The target is 4a-hydroxytetrahydrobiopterin dehydratase from Leptospira.

Target sequence: MGSAPRLLSVEELRKELPQFWVIVNNMNEPKIQRIYNLKKYADCVSLVSDLGKLADEMDHHPEILLTYGSVKVEIFTHSLNGISNFDLEYAKSADRLFELNF

Starting minibinder sequence: EIVLELEFNVGGKTYIMLVRLDESTSRDEALFRAEYIKEVVEQILELVEEDDYEAREKIEKAIRELERLIRELESQ

The two are predicted to dock like this:
Amino acid sequence: MGSAPRLLSVEELRKELPQFWVIVNNMNEPKIQRIYNLKKYADCVSLVSDLGKLADEMDHHPEILLTYGSVKVEIFTHSLNGISNFDLEYAKSADRLFELNF
Amino acid sequence: EIVLELEFNVGGKTYIMLVRLDESTSRDEALFRAEYIKEVVEQILELVEEDDYEAREKIEKAIRELERLIRELESQ
């Protein structure tokens, strides 16, 4: 059996959350979010594609909003109604993907 | 070390934002982070109703704190 997600404490988030990610809590549904800014729309589309592939590889899927000049990524663990180690791992992997390719 | 922590409620959502400066975080990274967070806070301010004076004042204060942090980081 694969591992299960583990809910992160506030203390763990304050220590481990990647620097460009923020916490957004909507009616006790906490999520983490980052906005990636890219000048060309085509680069934003390419980033969305890469983020989608990452989501499939991890079997953990964010909401992704594509707009002109930006890509907003938001993720949490619905089954735990909170932010888990899976969300944190996705955020770290997304940042690495972005830094290496864009 | 967390050198700035912001928390405010807008539109029923609570935003929590952090700037860290430690052995793994360079001054340039912290500066870039502070500038990024300032842009996010400014965008949030655009979502606040113009007559919501209390919310606007809290967010504008946060922007001034970020501007102060940015100046401090630039002077190092």
């Amino acid at each position: 059996m694969g591992s299960a997600p583990r809910l992160l404490s506030v203390e763990e988030l304050r220590k481990e959350l990647p620097q460009f990610w923020v916490i957004v809590n909507n009616m006790n549904e906490p999520k983490i979010q980052r906005i990636y800014n890219l000048k060309k729309y085509a680069d934003c589309v390419s980033l969305v594609s890469d983020l989608g592939k990452l989501a499939d590889e991890m079997d953990h899927h964010p909401e992704i909003l594509l707009t002109y000049g930006s890509v907003k990524v938001e993720i949490f663990t619905h089954s735990l109604n909170g932010i888990s180690n899976f969300d944190l791992e996705y955020a770290k992997s997304a940042d690495r993907l972005f830094e290496l390719n864009f | 070390e967390i050198v700035l922590e912001l928390e405010f409620n807008v539109g029923g959502k609570t935003y929590i934002m952090l700037v860290r400066l430690d052995e793994s975080t360079s001054r340039d990274e912290a500066l870039f982070r502070a500038e990024y967070i300032k842009e996010v806070v400014e965008q949030i301010l655009e979502l606040v109703e113009e007559d919501d004076y209390e919310a606007r004042e809290k967010i504008e204060k946060a922007i001034r704190e970020l501007e102060r942090l940015i100046r401090e980081l630039e002077s190092q």

All structures and binding outcomes described here are computational predictions, and none has been measured experimentally.

The first candidate carries the binder change Phe32Leu and scores about level with the starting design, which remains the running best. Phe32, in the binder's first helix, rests against target Phe20, whereas the smaller leucine only grazes target Gln19 and Phe20. Other contacts shift too: a backbone hydrogen bond to target Gln19 passes from binder Arg20 to Glu29. The ring at position 32 appears dispensable.

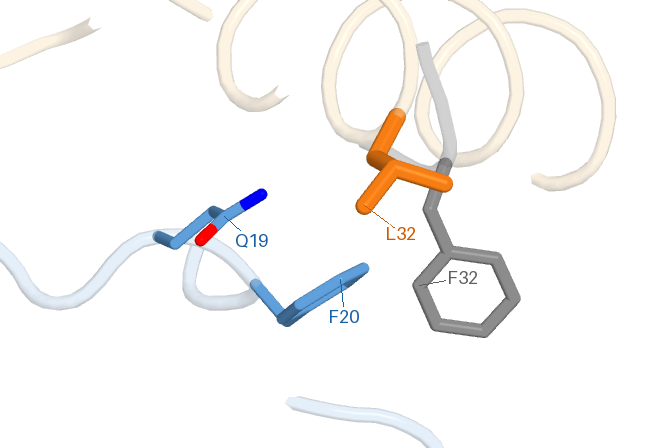
Phe32Leu near target Gln19 and Phe20, with the old side chain in gray, the new one in orange and target residues in blue. Dashes in these pictures mark polar contacts in a single prediction; the discussion ignores those that don't recur across predictions.

Combining Glu5Asp with Tyr36Leu lowers predicted affinity. In the running best, binder Glu5 forms a salt bridge with target Arg14, while binder Tyr36 lies against target Phe20 and hydrogen-bonds to the backbone of target Ile35. The candidate cannot be placed reliably on the target. Aspartate's shorter reach or the missing tyrosine ring and hydroxyl could each be responsible.

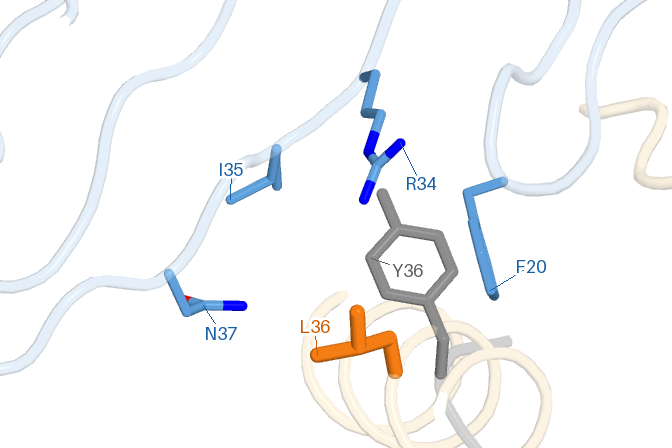
Tyr36Leu with target Phe20, Arg34, Ile35 and Asn37.

Arg20Asn and Arg33Leu together are predicted to destabilize the complex. Binder Arg20, on the second strand, hydrogen-bonds to the backbone of target Leu17 and contacts target Gln19. Binder Arg33, on the first helix, leans on target Gln19 and Phe20. Shorter side chains may fail to reach this target loop, but no dependable binding mode emerges, and the two effects cannot be separated.

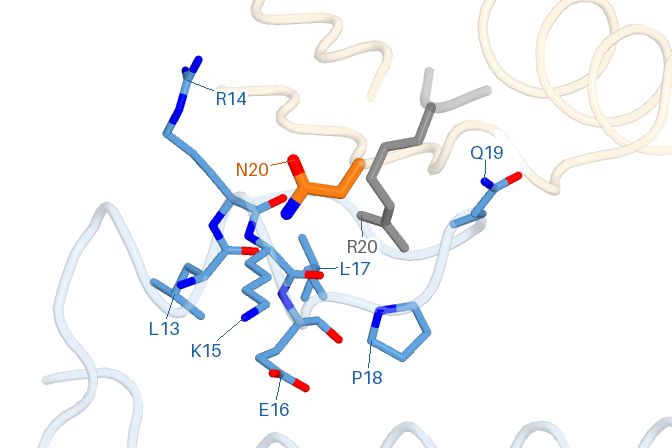
Arg20Asn, superimposed on the earlier design's pose, with target residues Leu13 through Gln19.

With Thr25Val and Phe32Glu, predicted affinity is essentially unchanged, and neither change is kept. Binder position 25 lies in a loop and has no lasting target contact with either residue. Glu32 meets target Phe20 as the phenylalanine does, presumably through its methylene groups, again suggesting that this position need not be aromatic.

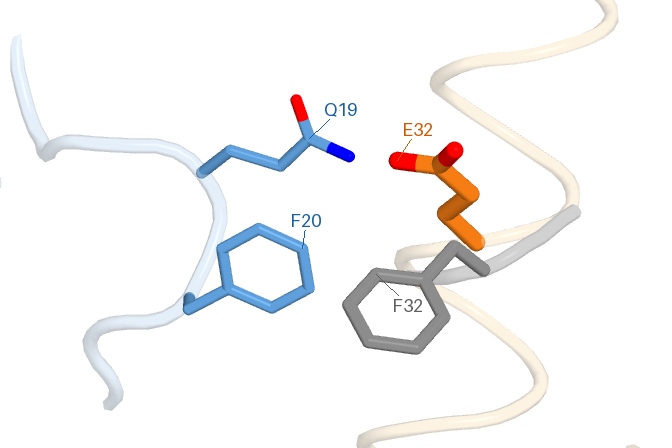
Phe32Glu beside target Gln19 and Phe20.

The Ile16Asp candidate scores below the running best. Ile16, on the binder's second strand, pairs backbone to backbone with target Ile23 and also presses against that residue. With aspartate, the position of the binder becomes uncertain. A charged residue with low strand propensity is probably ill suited to a site that combines strand pairing with hydrophobic contact.

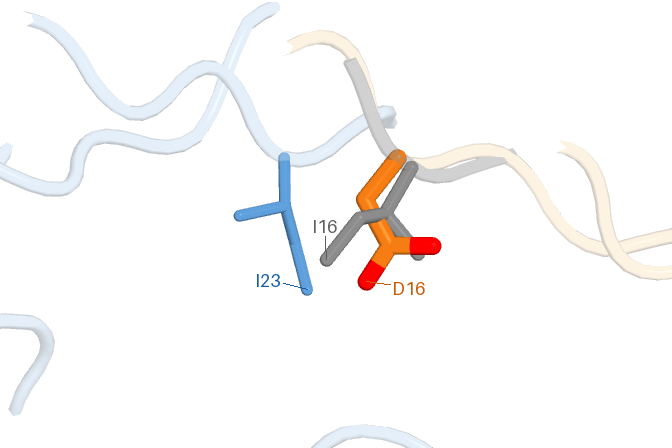
Ile16Asp, superimposed on the earlier design's pose, with target Ile23.

Predicted affinity also decreases with Ile16Ser, which likewise yields no trustworthy model of the complex. Serine is uncharged, so charge alone cannot account for both results at this position. The likelier common cause is loss of the branched, nonpolar side chain, which favors a strand conformation and covers target Ile23.

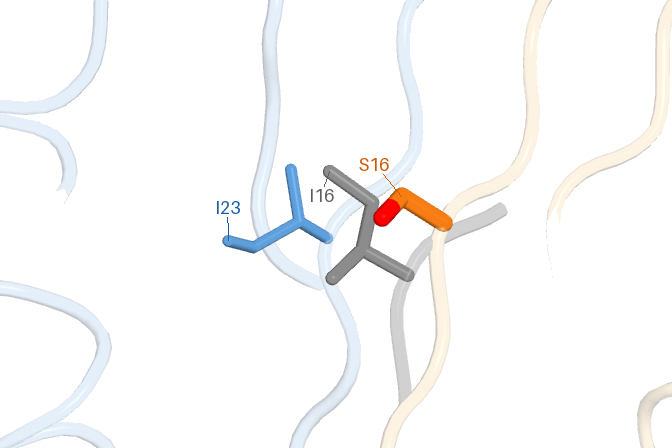
Ile16Ser with target Ile23.

The Leu18Phe candidate scores above the running best and takes its place. Leu18, further along the binder's second strand, contacts target Arg14. Phenylalanine retains that contact and also reaches target Ile23. The larger ring plausibly fills more of the space between the target's helix and strand, offering a flat face to the arginine and nonpolar surface to the isoleucine.

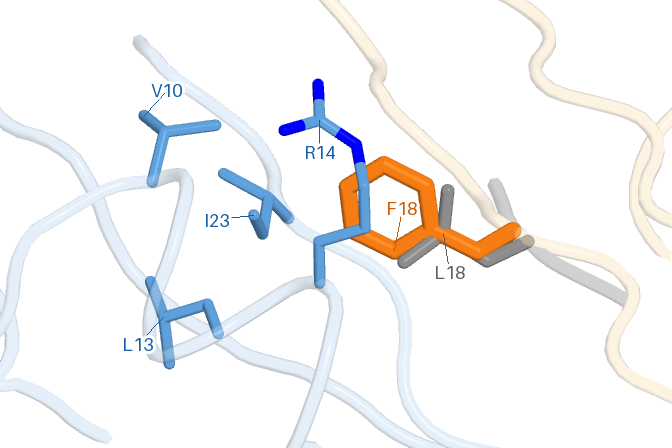
Leu18Phe with target Val10, Leu13, Arg14 and Ile23.

On this background, Ile37Tyr is predicted to stabilize the complex greatly and is carried forward. Ile37, in the binder's first helix, has no persistent contact with the target. Tyrosine lies against target Phe20 and hydrogen-bonds to both its backbone and target Gln19. Binder Tyr36 also gains packing against target Ile35, while binder Phe18 loses touch with target Ile23. A long aromatic side chain with a polar tip seems well matched to a loop that presents both a ring and hydrogen-bonding groups.

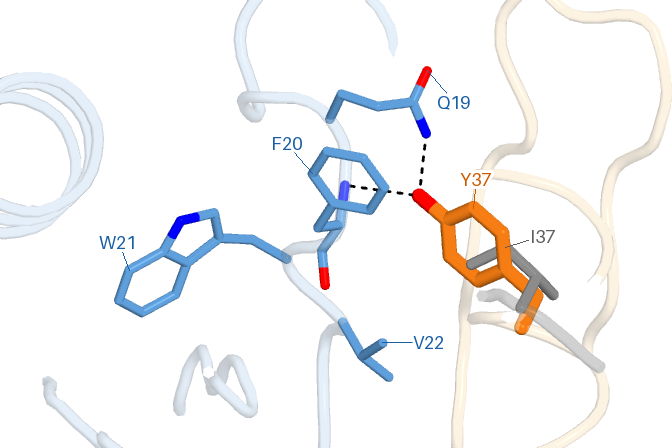
Ile37Tyr with target Gln19, Phe20, Trp21 and Val22.

For Tyr37His, predicted affinity is lower. Histidine touches target Gln19 and hydrogen-bonds to its backbone, but gives up the interactions with target Phe20, and binder Tyr36 no longer packs against target Ile35. Binder Phe18 regains target Ile23 without making up the difference. The smaller ring apparently cannot span the loop as tyrosine does.

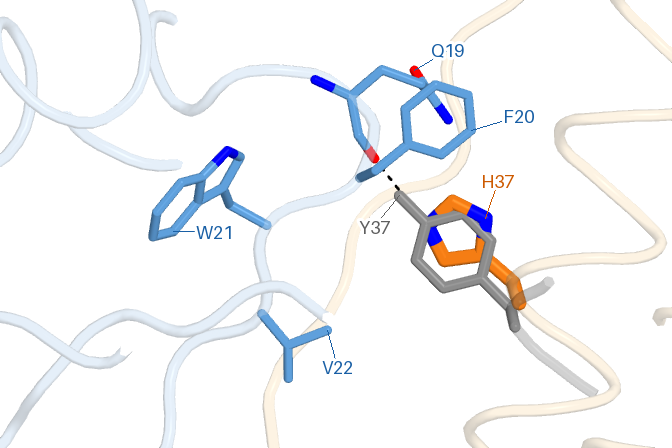
Tyr37His with target residues Gln19 through Val22.

Lys13Arg leaves predicted affinity about where it is and is not retained. Lys13, at the start of the binder's second strand, contacts target Val24 and Asn26, whereas arginine keeps only Asn26. Either long, basic side chain appears acceptable, and the contact from this position to target Val24 may contribute little.

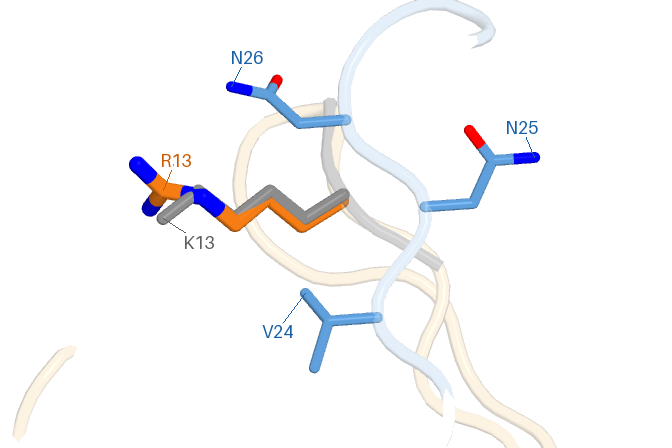
Lys13Arg alongside target Val24, Asn25 and Asn26.

A candidate bearing Tyr15Ile and Arg20Tyr scores far below the running best. Binder Ile15 still contacts target Val24, and binder Tyr20 still hydrogen-bonds to the backbone of target Arg14 and Leu17. However, hydrogen bonds to target Gln19 are lost from the binder's backbone at position 20 and from binder Arg33. Arginine's charge may suit the carbonyls at the end of the target helix better, but these modest contact differences neither fully explain the drop nor assign it to one change.

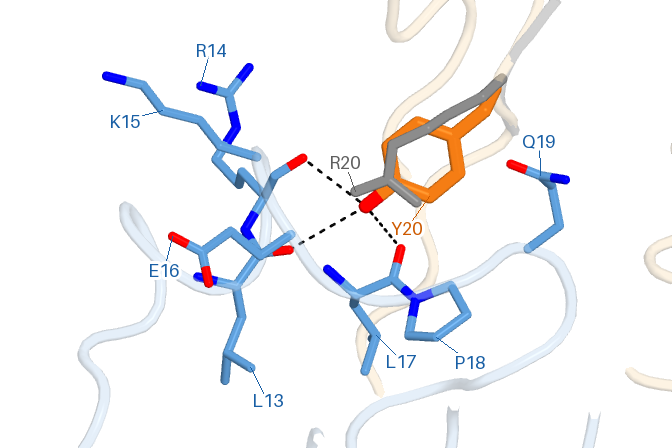
Arg20Tyr with target residues Leu13 through Gln19.

Predicted affinity decreases sharply with Glu5Gln and Arg33Gly. The salt bridge from binder position 5 to target Arg14 becomes a hydrogen bond without charge pairing. Glycine at position 33 scarcely reaches target Gln19 and Phe20, and both this position and binder Tyr37 lose their hydrogen bonding to Gln19. Weaker electrostatic attraction, a helix loosened by glycine, or both could underlie the result.

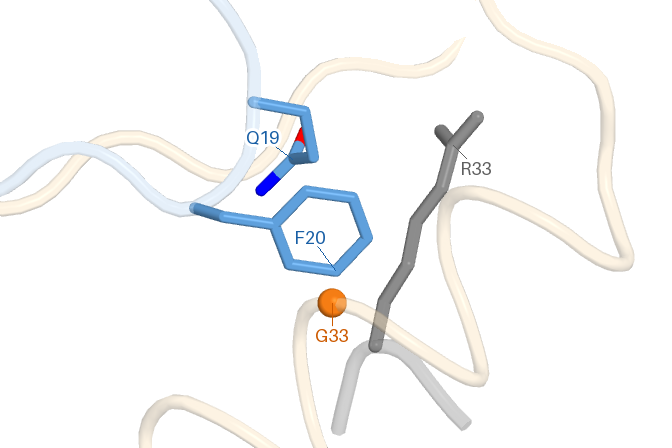
Arg33Gly near target Gln19 and Phe20.

The pair Tyr37Asn and Glu39Tyr is predicted to destabilize the complex substantially. The binder's new asparagine only brushes target Gln19, and neighboring contacts also recede: binder Arg33 loses its hydrogen bond to target Gln19, and binder Tyr36 loses its bond to the target Phe20 backbone and its packing against target Ile35. Binder Tyr39, unlike the glutamate, contacts and hydrogen-bonds to target Asn37. That addition seems insufficient to offset the removal of Tyr37, although its own effect is not isolated.

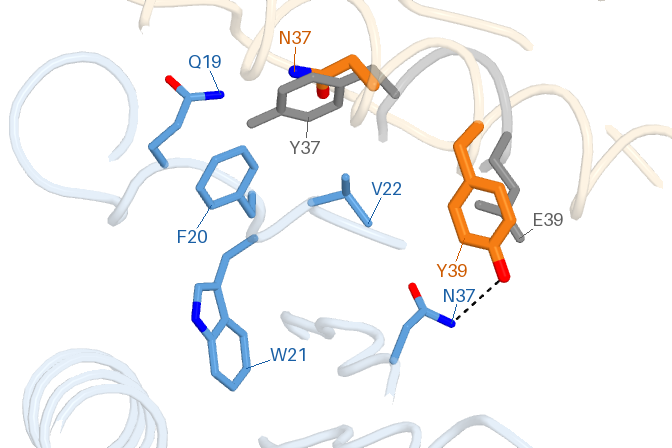
Binder changes Tyr37Asn and Glu39Tyr with target Gln19 through Val22 and target Asn37.

Gly12Lys scores on a par with the running best and is not adopted. The glycine, in a binder loop, makes only glancing contact with target Asn25, Asn26 and Met27. Lysine rests against target Met27 and pairs with its backbone. Extending the pairing brings no evident benefit, perhaps because ordering these loops costs about as much as the new contacts provide.

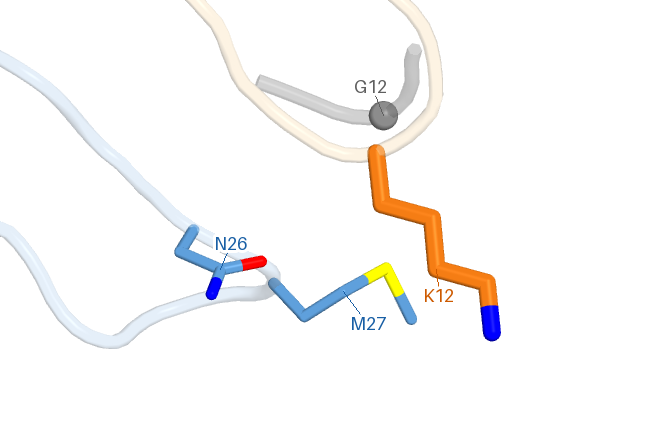
Gly12Lys with target Asn26 and Met27.

When Phe32Leu is combined with Tyr37Asn, predicted affinity is much lower. Binder Leu32 maintains contact with target Phe20, but the asparagine has no sustained target contact. Once more, binder Arg33 loses its hydrogen bond to target Gln19 and binder Tyr36 its packing against target Ile35. Since Phe32Leu alone is neutral in the starting design, loss of Tyr37 is the more likely cause.

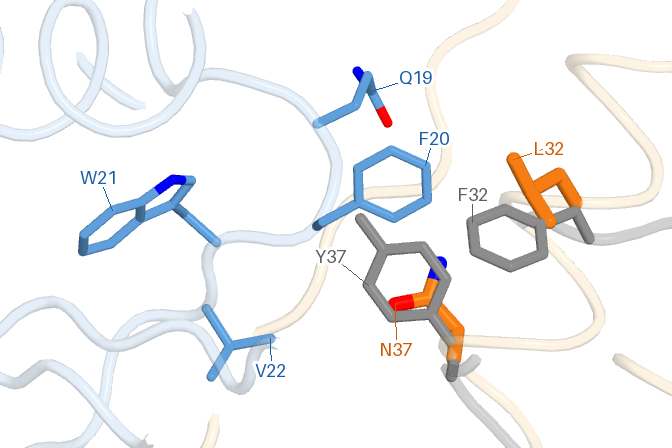
Tyr37Asn and Phe32Leu with target Gln19, Phe20, Trp21 and Val22.

Tyr15Leu with Tyr36Met scores well below the running best. Binder Leu15 preserves the contact with target Val24. Methionine still touches target Phe20 but, lacking a hydroxyl, forfeits the hydrogen bonds to the backbone of target Phe20 and Ile35, and it no longer packs against Ile35. Binder Arg20 also loses its backbone bond to target Gln19, while binder Phe18 gains target Leu13 and Ile23. The contacts point toward Tyr36, although both candidates that replace Tyr15 fare poorly, so its ring may matter too.

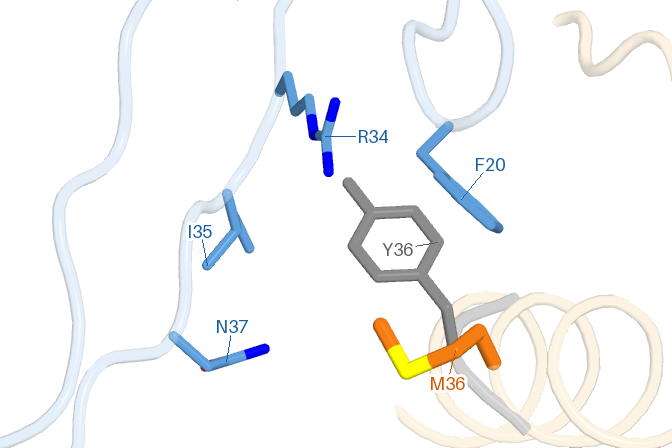
Tyr36Met with target Phe20, Arg34, Ile35 and Asn37.

With Val19Leu and Leu73Ile, predicted affinity increases, and the candidate becomes the running best. Binder position 19, on the second strand, only skims target Gln19 with either side chain, and position 73, in the second helix, makes no consistent target contact before or after. The contacts do not explain the gain. Altered packing within the binder is possible, but neither change can be credited individually.

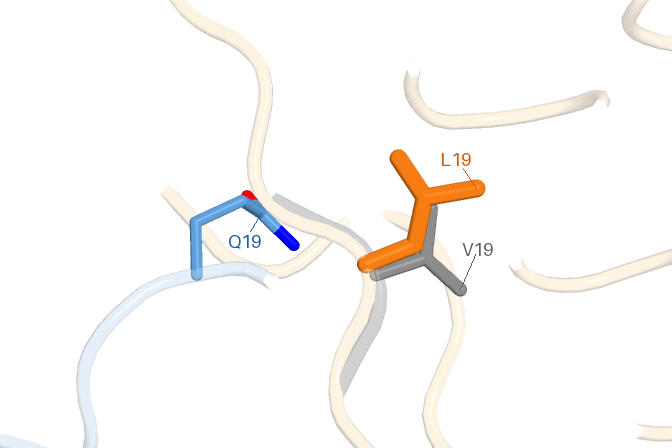
Val19Leu near target Gln19.

Arg33Ser has no appreciable effect on predicted affinity, so the running best keeps arginine. Serine still hydrogen-bonds to target Gln19 and touches target Phe20, although packing against Gln19 disappears, as does a backbone hydrogen bond from binder Phe18 to that residue. Neither length nor positive charge therefore seems essential at position 33, at least in this background.

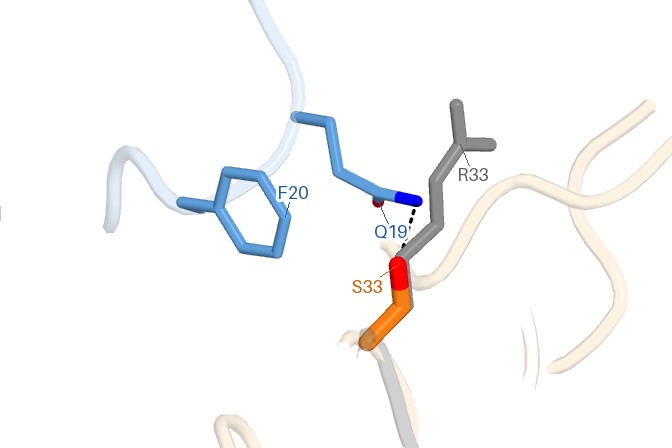
Arg33Ser beside target Gln19 and Phe20.

The Val48Ala candidate scores about the same as the running best and is not carried forward. This binder loop position has no stable contact with the target as either valine or alanine, which is consistent with its tolerance of a smaller side chain.

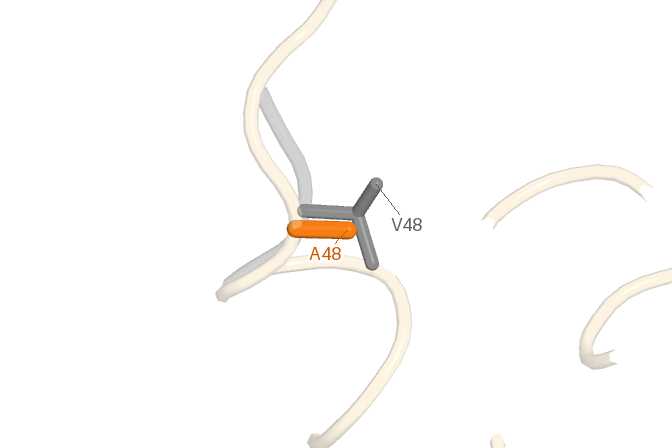
Val48Ala, with no target residue close enough to be drawn.

The best design overall is the Val19Leu and Leu73Ile candidate, which also inherits Leu18Phe and Ile37Tyr. Its predicted affinity is far higher than that of the starting design, and its interface is modelled with confidence.

Final sequence: EIVLELEFNVGGKTYIMFLRLDESTSRDEALFRAEYYKEVVEQILELVEEDDYEAREKIEKAIRELERLIREIESQ

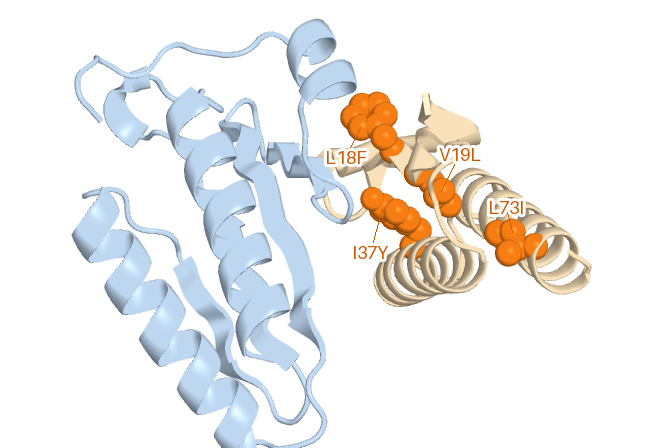
The whole final complex, with the target in pale blue, the binder in pale orange and side chains that differ from the start as orange spheres.

Against this target, the predictions favor a binder that pairs a strand with target Ile23 through Asn25 and sets a helix against the loop containing target Gln19 and Phe20. On the strand, binder Thr14 and Ile16 supply the backbone pairing, with a hydrophobic, strand-forming side chain preferred at position 16. Phenylalanine is preferred to leucine at binder position 18, beside target Arg14, although its contact with target Ile23 comes and goes and is absent from the best design. On the helix, the clearest preference is for tyrosine at binder position 37, where it combines aromatic packing with hydrogen bonds to the target loop.

The predictions also support keeping binder Tyr36 against target Phe20 and Ile35, acidic Glu5 opposite target Arg14, Tyr15 over target Val24, and Arg20 at the backbone of target Arg14 and Leu17. That evidence comes only from paired changes, as does the support for binder Leu19 and Ile73. Binder positions 12, 13, 25, 32 and 48 tolerate the substitutions tried, and position 33 accepts serine. The predictions disfavor small polar or acidic residues at position 16, shorter replacements for Tyr37 and, less certainly, glycine at position 33 in the contacting helix.